# Designing a nanobody against bat CEACAM1

The target is carcinoembryonic antigen-related cell adhesion molecule 1 (CEACAM1) from Microchiroptera.

Target sequence: MESLSAPVGRGPVPWNWLLLAVSLLNFWSLPTTAQLAIVSTNATEGQDVILRIRNKPPNVRGFMWYRGEEANYKHNIARLGMLQGHRPGPEHSGREQINFDGSLLIKNVTVKDTGIYTIVVYLPDSKKEIGFGRLNVYGE

Starting nanobody, numbered sequentially like the target: QVQLVESGGGLVQPGRSLRLSCAASGYTSSFNGMAWYRQAPGKQRELVASIFNDGGTEYADSVKGRFTISRDNGKNTVYLQMNSLKPEDTAVYYCNVAFTSYWGQGTQVTVSS

A model of the two together, with the target as the first chain:
Amino acid sequence: MESLSAPVGRGPVPWNWLLLAVSLLNFWSLPTTAQLAIVSTNATEGQDVILRIRNKPPNVRGFMWYRGEEANYKHNIARLGMLQGHRPGPEHSGREQINFDGSLLIKNVTVKDTGIYTIVVYLPDSKKEIGFGRLNVYGE
Amino acid sequence: QVQLVESGGGLVQPGRSLRLSCAASGYTSSFNGMAWYRQAPGKQRELVASIFNDGGTEYADSVKGRFTISRDNGKNTVYLQMNSLKPEDTAVYYCNVAFTSYWGQGTQVTVSS
């Protein structure tokens, strides 16, 4: 085994490629690993914007939207409970509404609305999922 | 099998205080948050106060400065300290596990001379 032109695909390459291929197959085969997320969105000042969510789990009991990366109540924009209804939080500006699908409408956006947003989705049995995304609002 | 038991209601004179308790049983994990609601006869149930696992609290405008919600660390028990009670605080008070259909049976609070 002295040849530097070793056969393609047998030595160090086959195990690396096999492990990579297995990892890719496992990644694509994972049935429930798509993580809750906010679709990152660009907008111009003055527009109404809907921040949409991806990979929403089934049987949602409620939604809490937050400004920033931290799901702390002082950053809460609003919440929607399926039984409790819609309630504004400390960061609510009068321009925000959570739709029944969990998306956040923000009317008449300004550059100050630019930043990271957090969504927490509440599920049965005290389970929850958290997702993040960015809104970029540009001046006209 | 989650059960919520409210206690501490009663008849009191205006200006007095009551402390409500809500104990949850039949559930081993911490709840995400708990809230007090009230319903007066002929009126819709309204939020009074909420407390969340991150320590955030929320109050209805009509009770701010008079009522305080708190929870017992390590237990699924929340409290509502109600000070300076007014006749308009008369209602059945219910506790609720946030974002769930778990409600207590209610405890009557009556503020009257």

All structures and binding outcomes here are computed predictions, not measurements.

## The three CDR loops

Trial 1. Is the Y27S+F52Y variant a stronger binder than the baseline, initially the starting nanobody?

Prediction: No, weaker. In CDR1, Y27 rests against target S126 and hydrogen-bonds to it, while the short serine keeps neither contact. In CDR2, tyrosine at 52 still meets target R79 but loses the phenylalanine's contact with target Y73. Either loss could outweigh the hydrogen bonds gained elsewhere. The baseline stays.

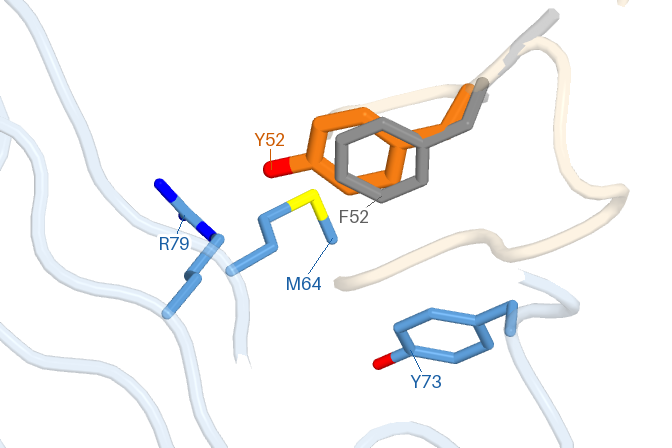
F52Y near target M64, Y73 and R79, with the old side chain gray, the new one orange and target residues blue. Only one of the repeated predictions is pictured each time, with dashes for its possible hydrogen bonds; a bond that most other predictions lack is treated as absent in the text.

Trial 2. In short, what is the expected effect of S29N+S30G+A98V+S101E on binding?

Prediction: A large enhancement, and this variant becomes the baseline. In CDR3, S101 only grazes target L83, whereas glutamate forms a salt bridge with target R61. V98 newly brushes target R79, and CDR1 positions 29 and 30 remain at the edge of target S126. The charge pair is a plausible contributor, but the four replacements share the credit.

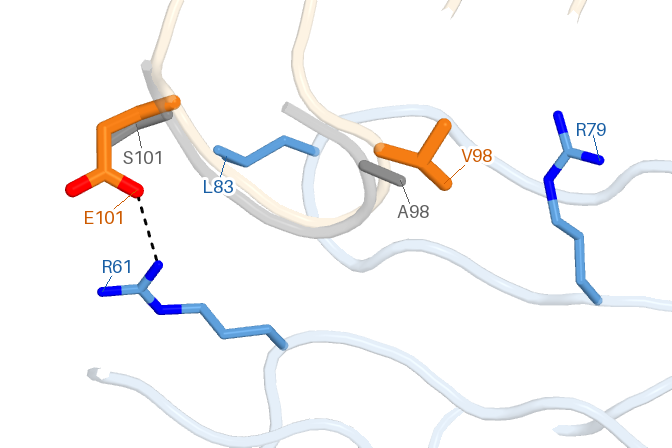
S101E and A98V near target R61, R79 and L83.

Trial 3. How would you describe the impact of F99L on binding?

Prediction: Negligible, most likely. In CDR3, F99 lies across the target's strands, touching R61, G62, M64, R79, G81 and Y122. Leucine keeps all but R61 and G81, and other binder residues pick up contacts. A sizable aliphatic side chain apparently substitutes for the ring, but the baseline keeps F99.

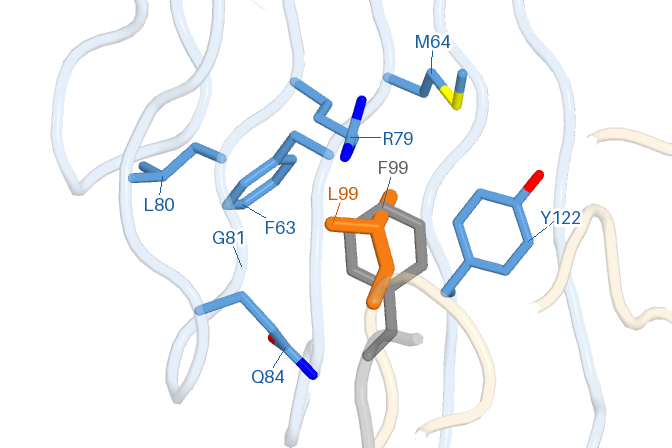
F99L among target F63, M64, R79, L80, G81, Q84 and Y122.

## Around target Q84, R79 and R61

Trial 4. Rate G30S+T57N+N96R+V97Y: helps, hurts or neutral?

Prediction: Hurts. In CDR3, N96 hydrogen-bonds to target Q84, but arginine only skims it. Tyrosine at 97 loses valine's faint contact with the same residue. Positions 30 and 57 stay peripheral. The bulkier side chains may fit poorly beside target Q84, though no replacement is isolated. None is kept.

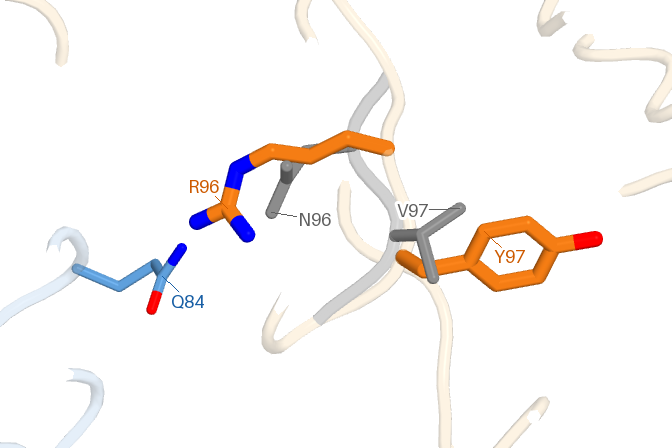
N96R and V97Y near target Q84.

Trial 5. In what direction, if any, would G30S+S50D+Y59R+N96V move binding?

Prediction: Sharply downward. In CDR2, S50 hardly reaches target R79, while aspartate makes a salt bridge with it and a hydrogen bond to target Y73. However, binder E58 loses its salt bridges to target R79 and R87, perhaps because the two acids compete. R59 gives up a faint contact with target R87, and V96 cannot keep the side-chain hydrogen bond to target Q84. The baseline stands.

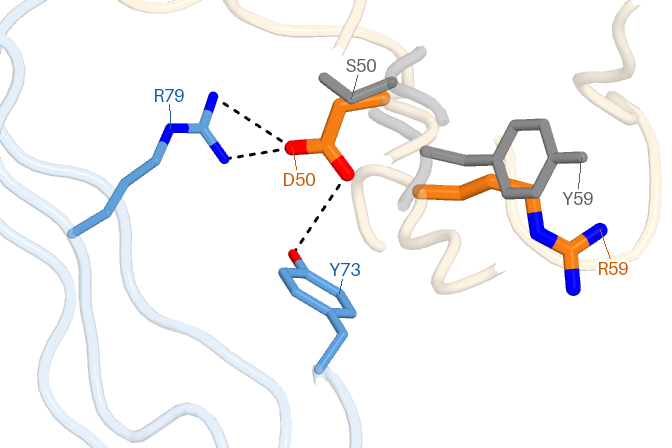
S50D and Y59R near target Y73 and R79.

Trial 6. Would the E101W variant be preferred over the baseline for engaging the target?

Prediction: No, the baseline binds better and is retained. Tryptophan lies against target L83 but gives up the salt bridge to target R61. This single replacement suggests that an acid suits this spot better than a large aromatic surface.

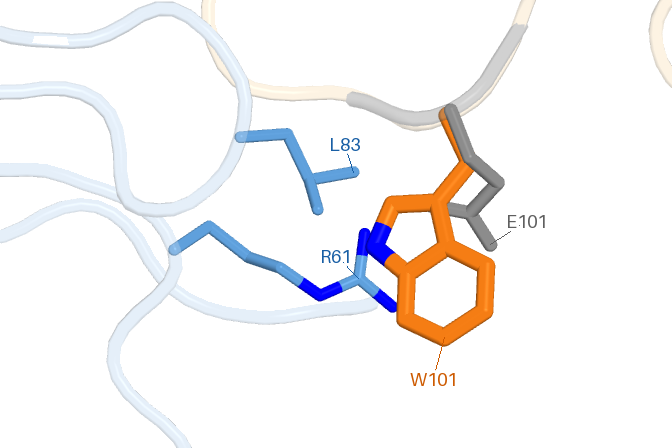
E101W near target R61 and L83.

## CDR1 and the site around target Y73

Trial 7. Is the N32G variant a stronger binder than the baseline?

Prediction: Yes, stronger, and it becomes the baseline. In CDR1, N32 sits against target Y122, which glycine scarcely reaches. Binder N96 also loses its hydrogen bond to target Q84. The contacts do not explain the gain. Possibly a polar amide is a poor match for this aromatic neighbor.

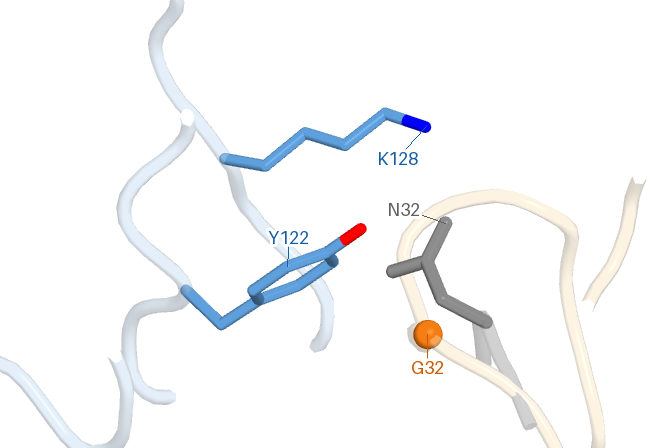
N32G near target Y122 and K128.

Trial 8. Briefly, what is the expected effect of F31A+G56A on binding?

Prediction: A large decline, so both are discarded. The F31 ring in CDR1 covers target S126, which alanine only grazes. In CDR2, A56 adds contact with target Y73, but binder F52 loses target M64 and binder D54 loses its packing against target N72. Removing the ring or crowding the CDR2 turn could be responsible.

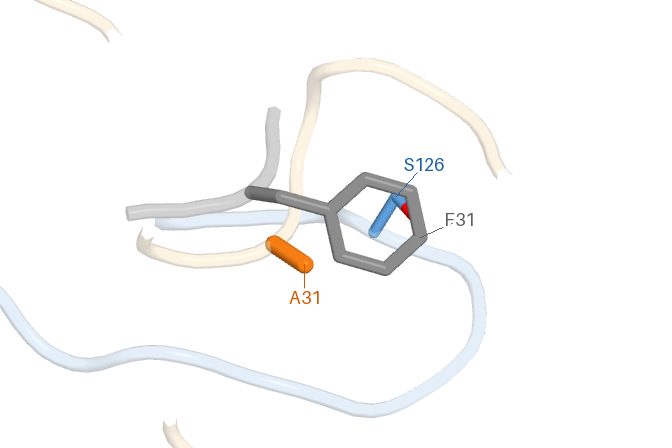
F31A near target S126.

Trial 9. How would you describe the impact of F52Y+V98Y on binding?

Prediction: Strongly negative, most likely. Both tyrosines hydrogen-bond to target R79, and Y52 keeps the packing against target M64, Y73 and R79. Meanwhile, binder E58 loses its hydrogen bond to target Y73, and binder E101 leaves target L83. The added bulk may disturb a site that is already well filled. The baseline is unchanged.

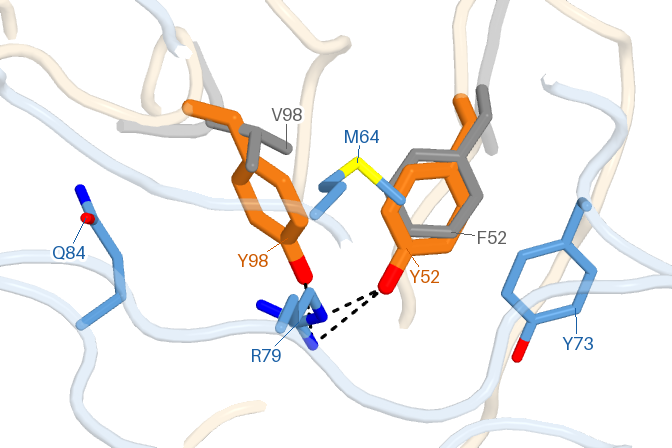
F52Y and V98Y near target M64, Y73, R79 and Q84.

Trial 10. Rate F31V+S50T+F52W+E58W: helps, hurts or neutral?

Prediction: Hurts badly. V31 and W52 keep their predecessors' partners, and T50 gains a hydrogen bond to target R79. Tryptophan at 58, however, trades salt bridges with target R79 and R87 and a hydrogen bond to target Y73 for packing against R87 alone. As in trial 5, losing those charge pairs is a likely cost. Nothing carries forward.

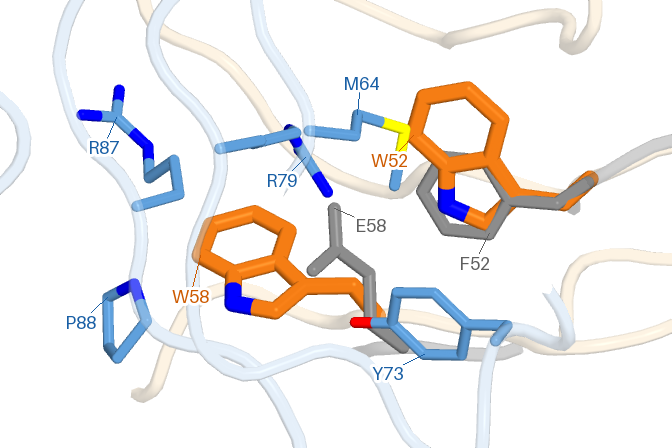
E58W and F52W near target M64, Y73, R79, R87 and P88.

Trial 11. In what direction, if any, would T28N+G32L move binding?

Prediction: Upward, and both enter the baseline. N28 keeps threonine's hydrogen bond to target S126. Leucine fills the space glycine leaves, nestling against target M64 and Y122, while binder F99 extends to target F63 and L80. Together with trial 7, this suggests that position 32 favors nonpolar character, although T28N may contribute too.

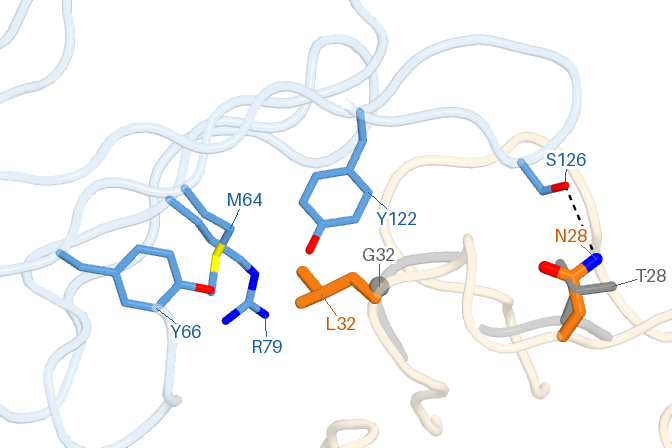
G32L and T28N near target M64, Y66, R79, Y122 and S126.

## The rim and center of the interface

Trial 12. Would the D54T+N96H variant be preferred over the baseline?

Prediction: No, neither binds better, so the baseline stays. In CDR2, threonine keeps aspartate's hydrogen bond to the target Y73 backbone and adds a backbone hydrogen bond with target N72, while losing packing against both. H96 restores a hydrogen bond to target Q84. Position 54 may need polarity more than charge.

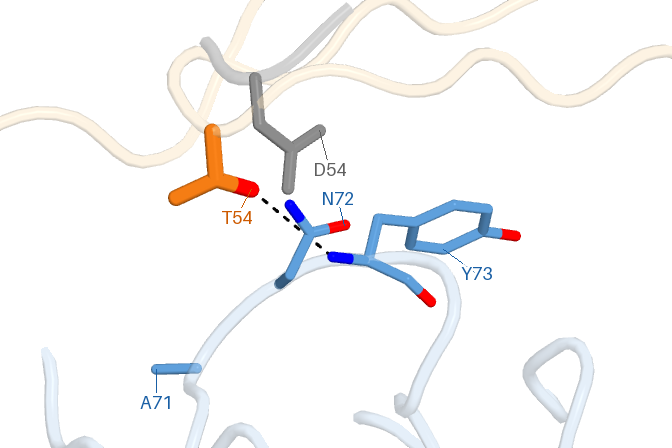
D54T near target A71, N72 and Y73.

Trial 13. Is the G30H+S50Q variant a stronger binder than the baseline?

Prediction: No, far weaker, and it is dropped. Histidine settles against target S126, which glycine only skirts, and glutamine gains a hydrogen bond to target R79. These added contacts do not explain the decline. The CDR1 backbone may need glycine's flexibility, or position 50 may have little room.

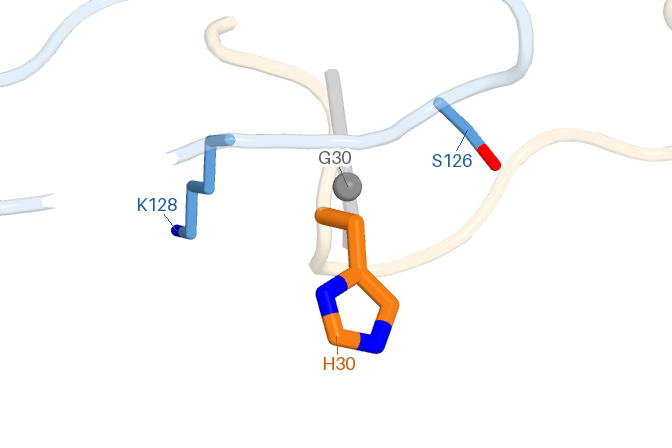
G30H near target S126 and K128.

Trial 14. Put briefly, what is the expected effect of F52I+D54V on binding?

Prediction: Binding diminishes greatly. Isoleucine still touches target Y73 but loses the ring's contact with target R79. Valine resembles threonine in shape, yet lacks its hydroxyl, and the hydrogen bond to the target Y73 backbone disappears, along with packing against target N72. Both losses could matter. The baseline holds.

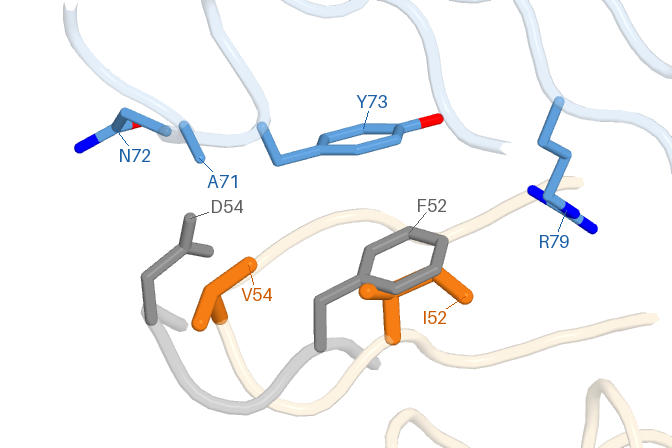
D54V and F52I near target A71, N72, Y73 and R79.

Trial 15. How would you describe the impact of G30Y+D54F+G56L+F99T on binding?

Prediction: Severely negative, most likely. The variant cannot be placed reliably on the target, so its contacts are unknown. It enlarges two loop glycines, removes the polar group that bonds to the target Y73 backbone and shrinks the central F99. Any of these could unsettle the complex, and none is adopted.

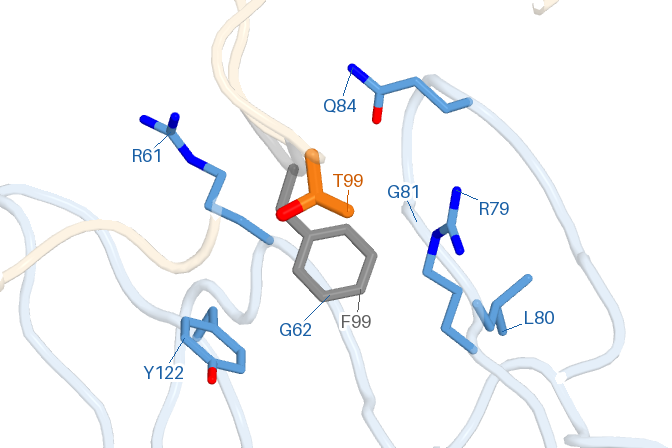
F99T near target R61, G62, R79, L80, G81, Q84 and Y122, with the variant laid onto the earlier design's pose.

Trial 16. Rate N28T+N29S+L32N+G56N: helps, hurts or neutral?

Prediction: Hurts considerably, and the pose shifts. Position 28 loses its hydrogen bond to target S126, and position 29 its backbone hydrogen bond to target K128. N32 leaves target M64 and bonds to the backbone of target L123 and K127, while N56 bonds to that of target A71 and Y73. Binder F52 slides away from target Y73 and R79. The new polar contacts apparently cannot repay the lost fit, and the baseline remains.

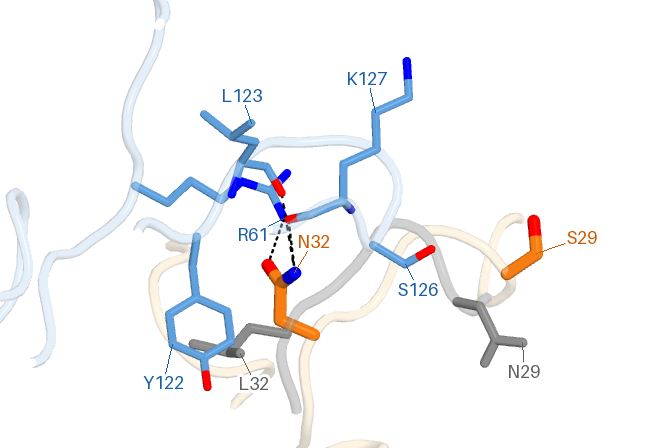
L32N and N29S near target R61, Y122, L123, S126 and K127, with the old binder laid onto the new pose.

Trial 17. In what direction, if any, would F99N move binding?

Prediction: Steeply downward. Asparagine retains target G62 and G81 but loses R61, F63, M64, R79, L80 and Y122. Binder E101 regains its salt bridge to target R61, without rescuing the variant. Since leucine is tolerated here, hydrophobic bulk seems to matter more than aromaticity. The baseline keeps F99.

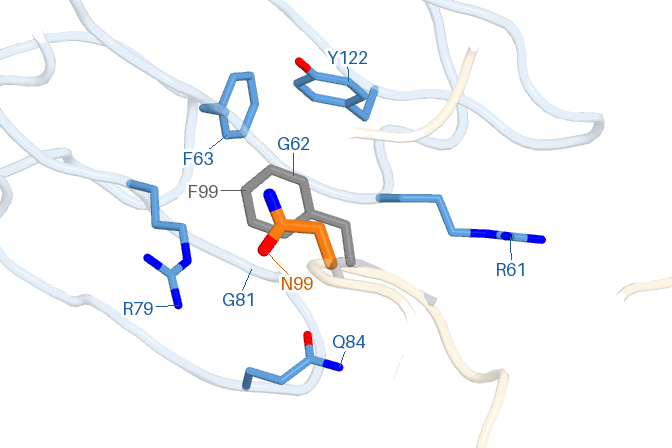
F99N among target R61, G62, F63, R79, G81, Q84 and Y122.

## What this target wants from a binder

The best design comes from trial 11. It carries T28N+S29N+S30G+N32L+A98V+S101E and is predicted, with a confidently modelled interface, to bind far better than the starting nanobody.

Final sequence: QVQLVESGGGLVQPGRSLRLSCAASGYNNGFLGMAWYRQAPGKQRELVASIFNDGGTEYADSVKGRFTISRDNGKNTVYLQMNSLKPEDTAVYYCNVVFTEYWGQGTQVTVSS

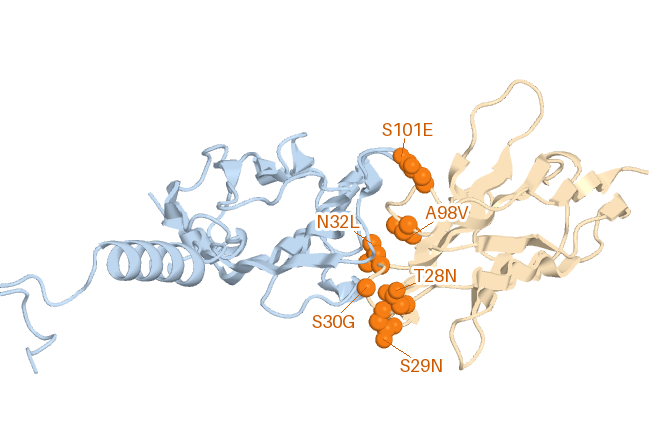
The final complex, with the target pale blue, the binder pale orange and side chains that differ from the start as orange spheres.

The predictions favor a hydrophobic center. Binder position 99 needs a sizable nonpolar side chain, phenylalanine or leucine, over target G62, M64, R79 and Y122. Binder L32 adjoins it at target M64 and Y122, and binder F52 covers target Y73 and R79.

Around that center, they favor binder E58 paired with target R79 and R87, and a small polar residue at 54 bonded to the target Y73 backbone. Glutamate is preferred to tryptophan at 101, although in the final model it lies against target L83 without the R61 salt bridge. Binder N28, N29 and F31 hold the target loop around S126 and K128.

The predictions argue against a small polar residue at 99 and, less directly because the replacements come in groups, against removing the acid at 58, replacing glycines 30 and 56, or altering 50 and 52. Extra hydrogen bonds to target R79 repeatedly accompany weaker predicted binding, so a new contact should be weighed against whatever it displaces.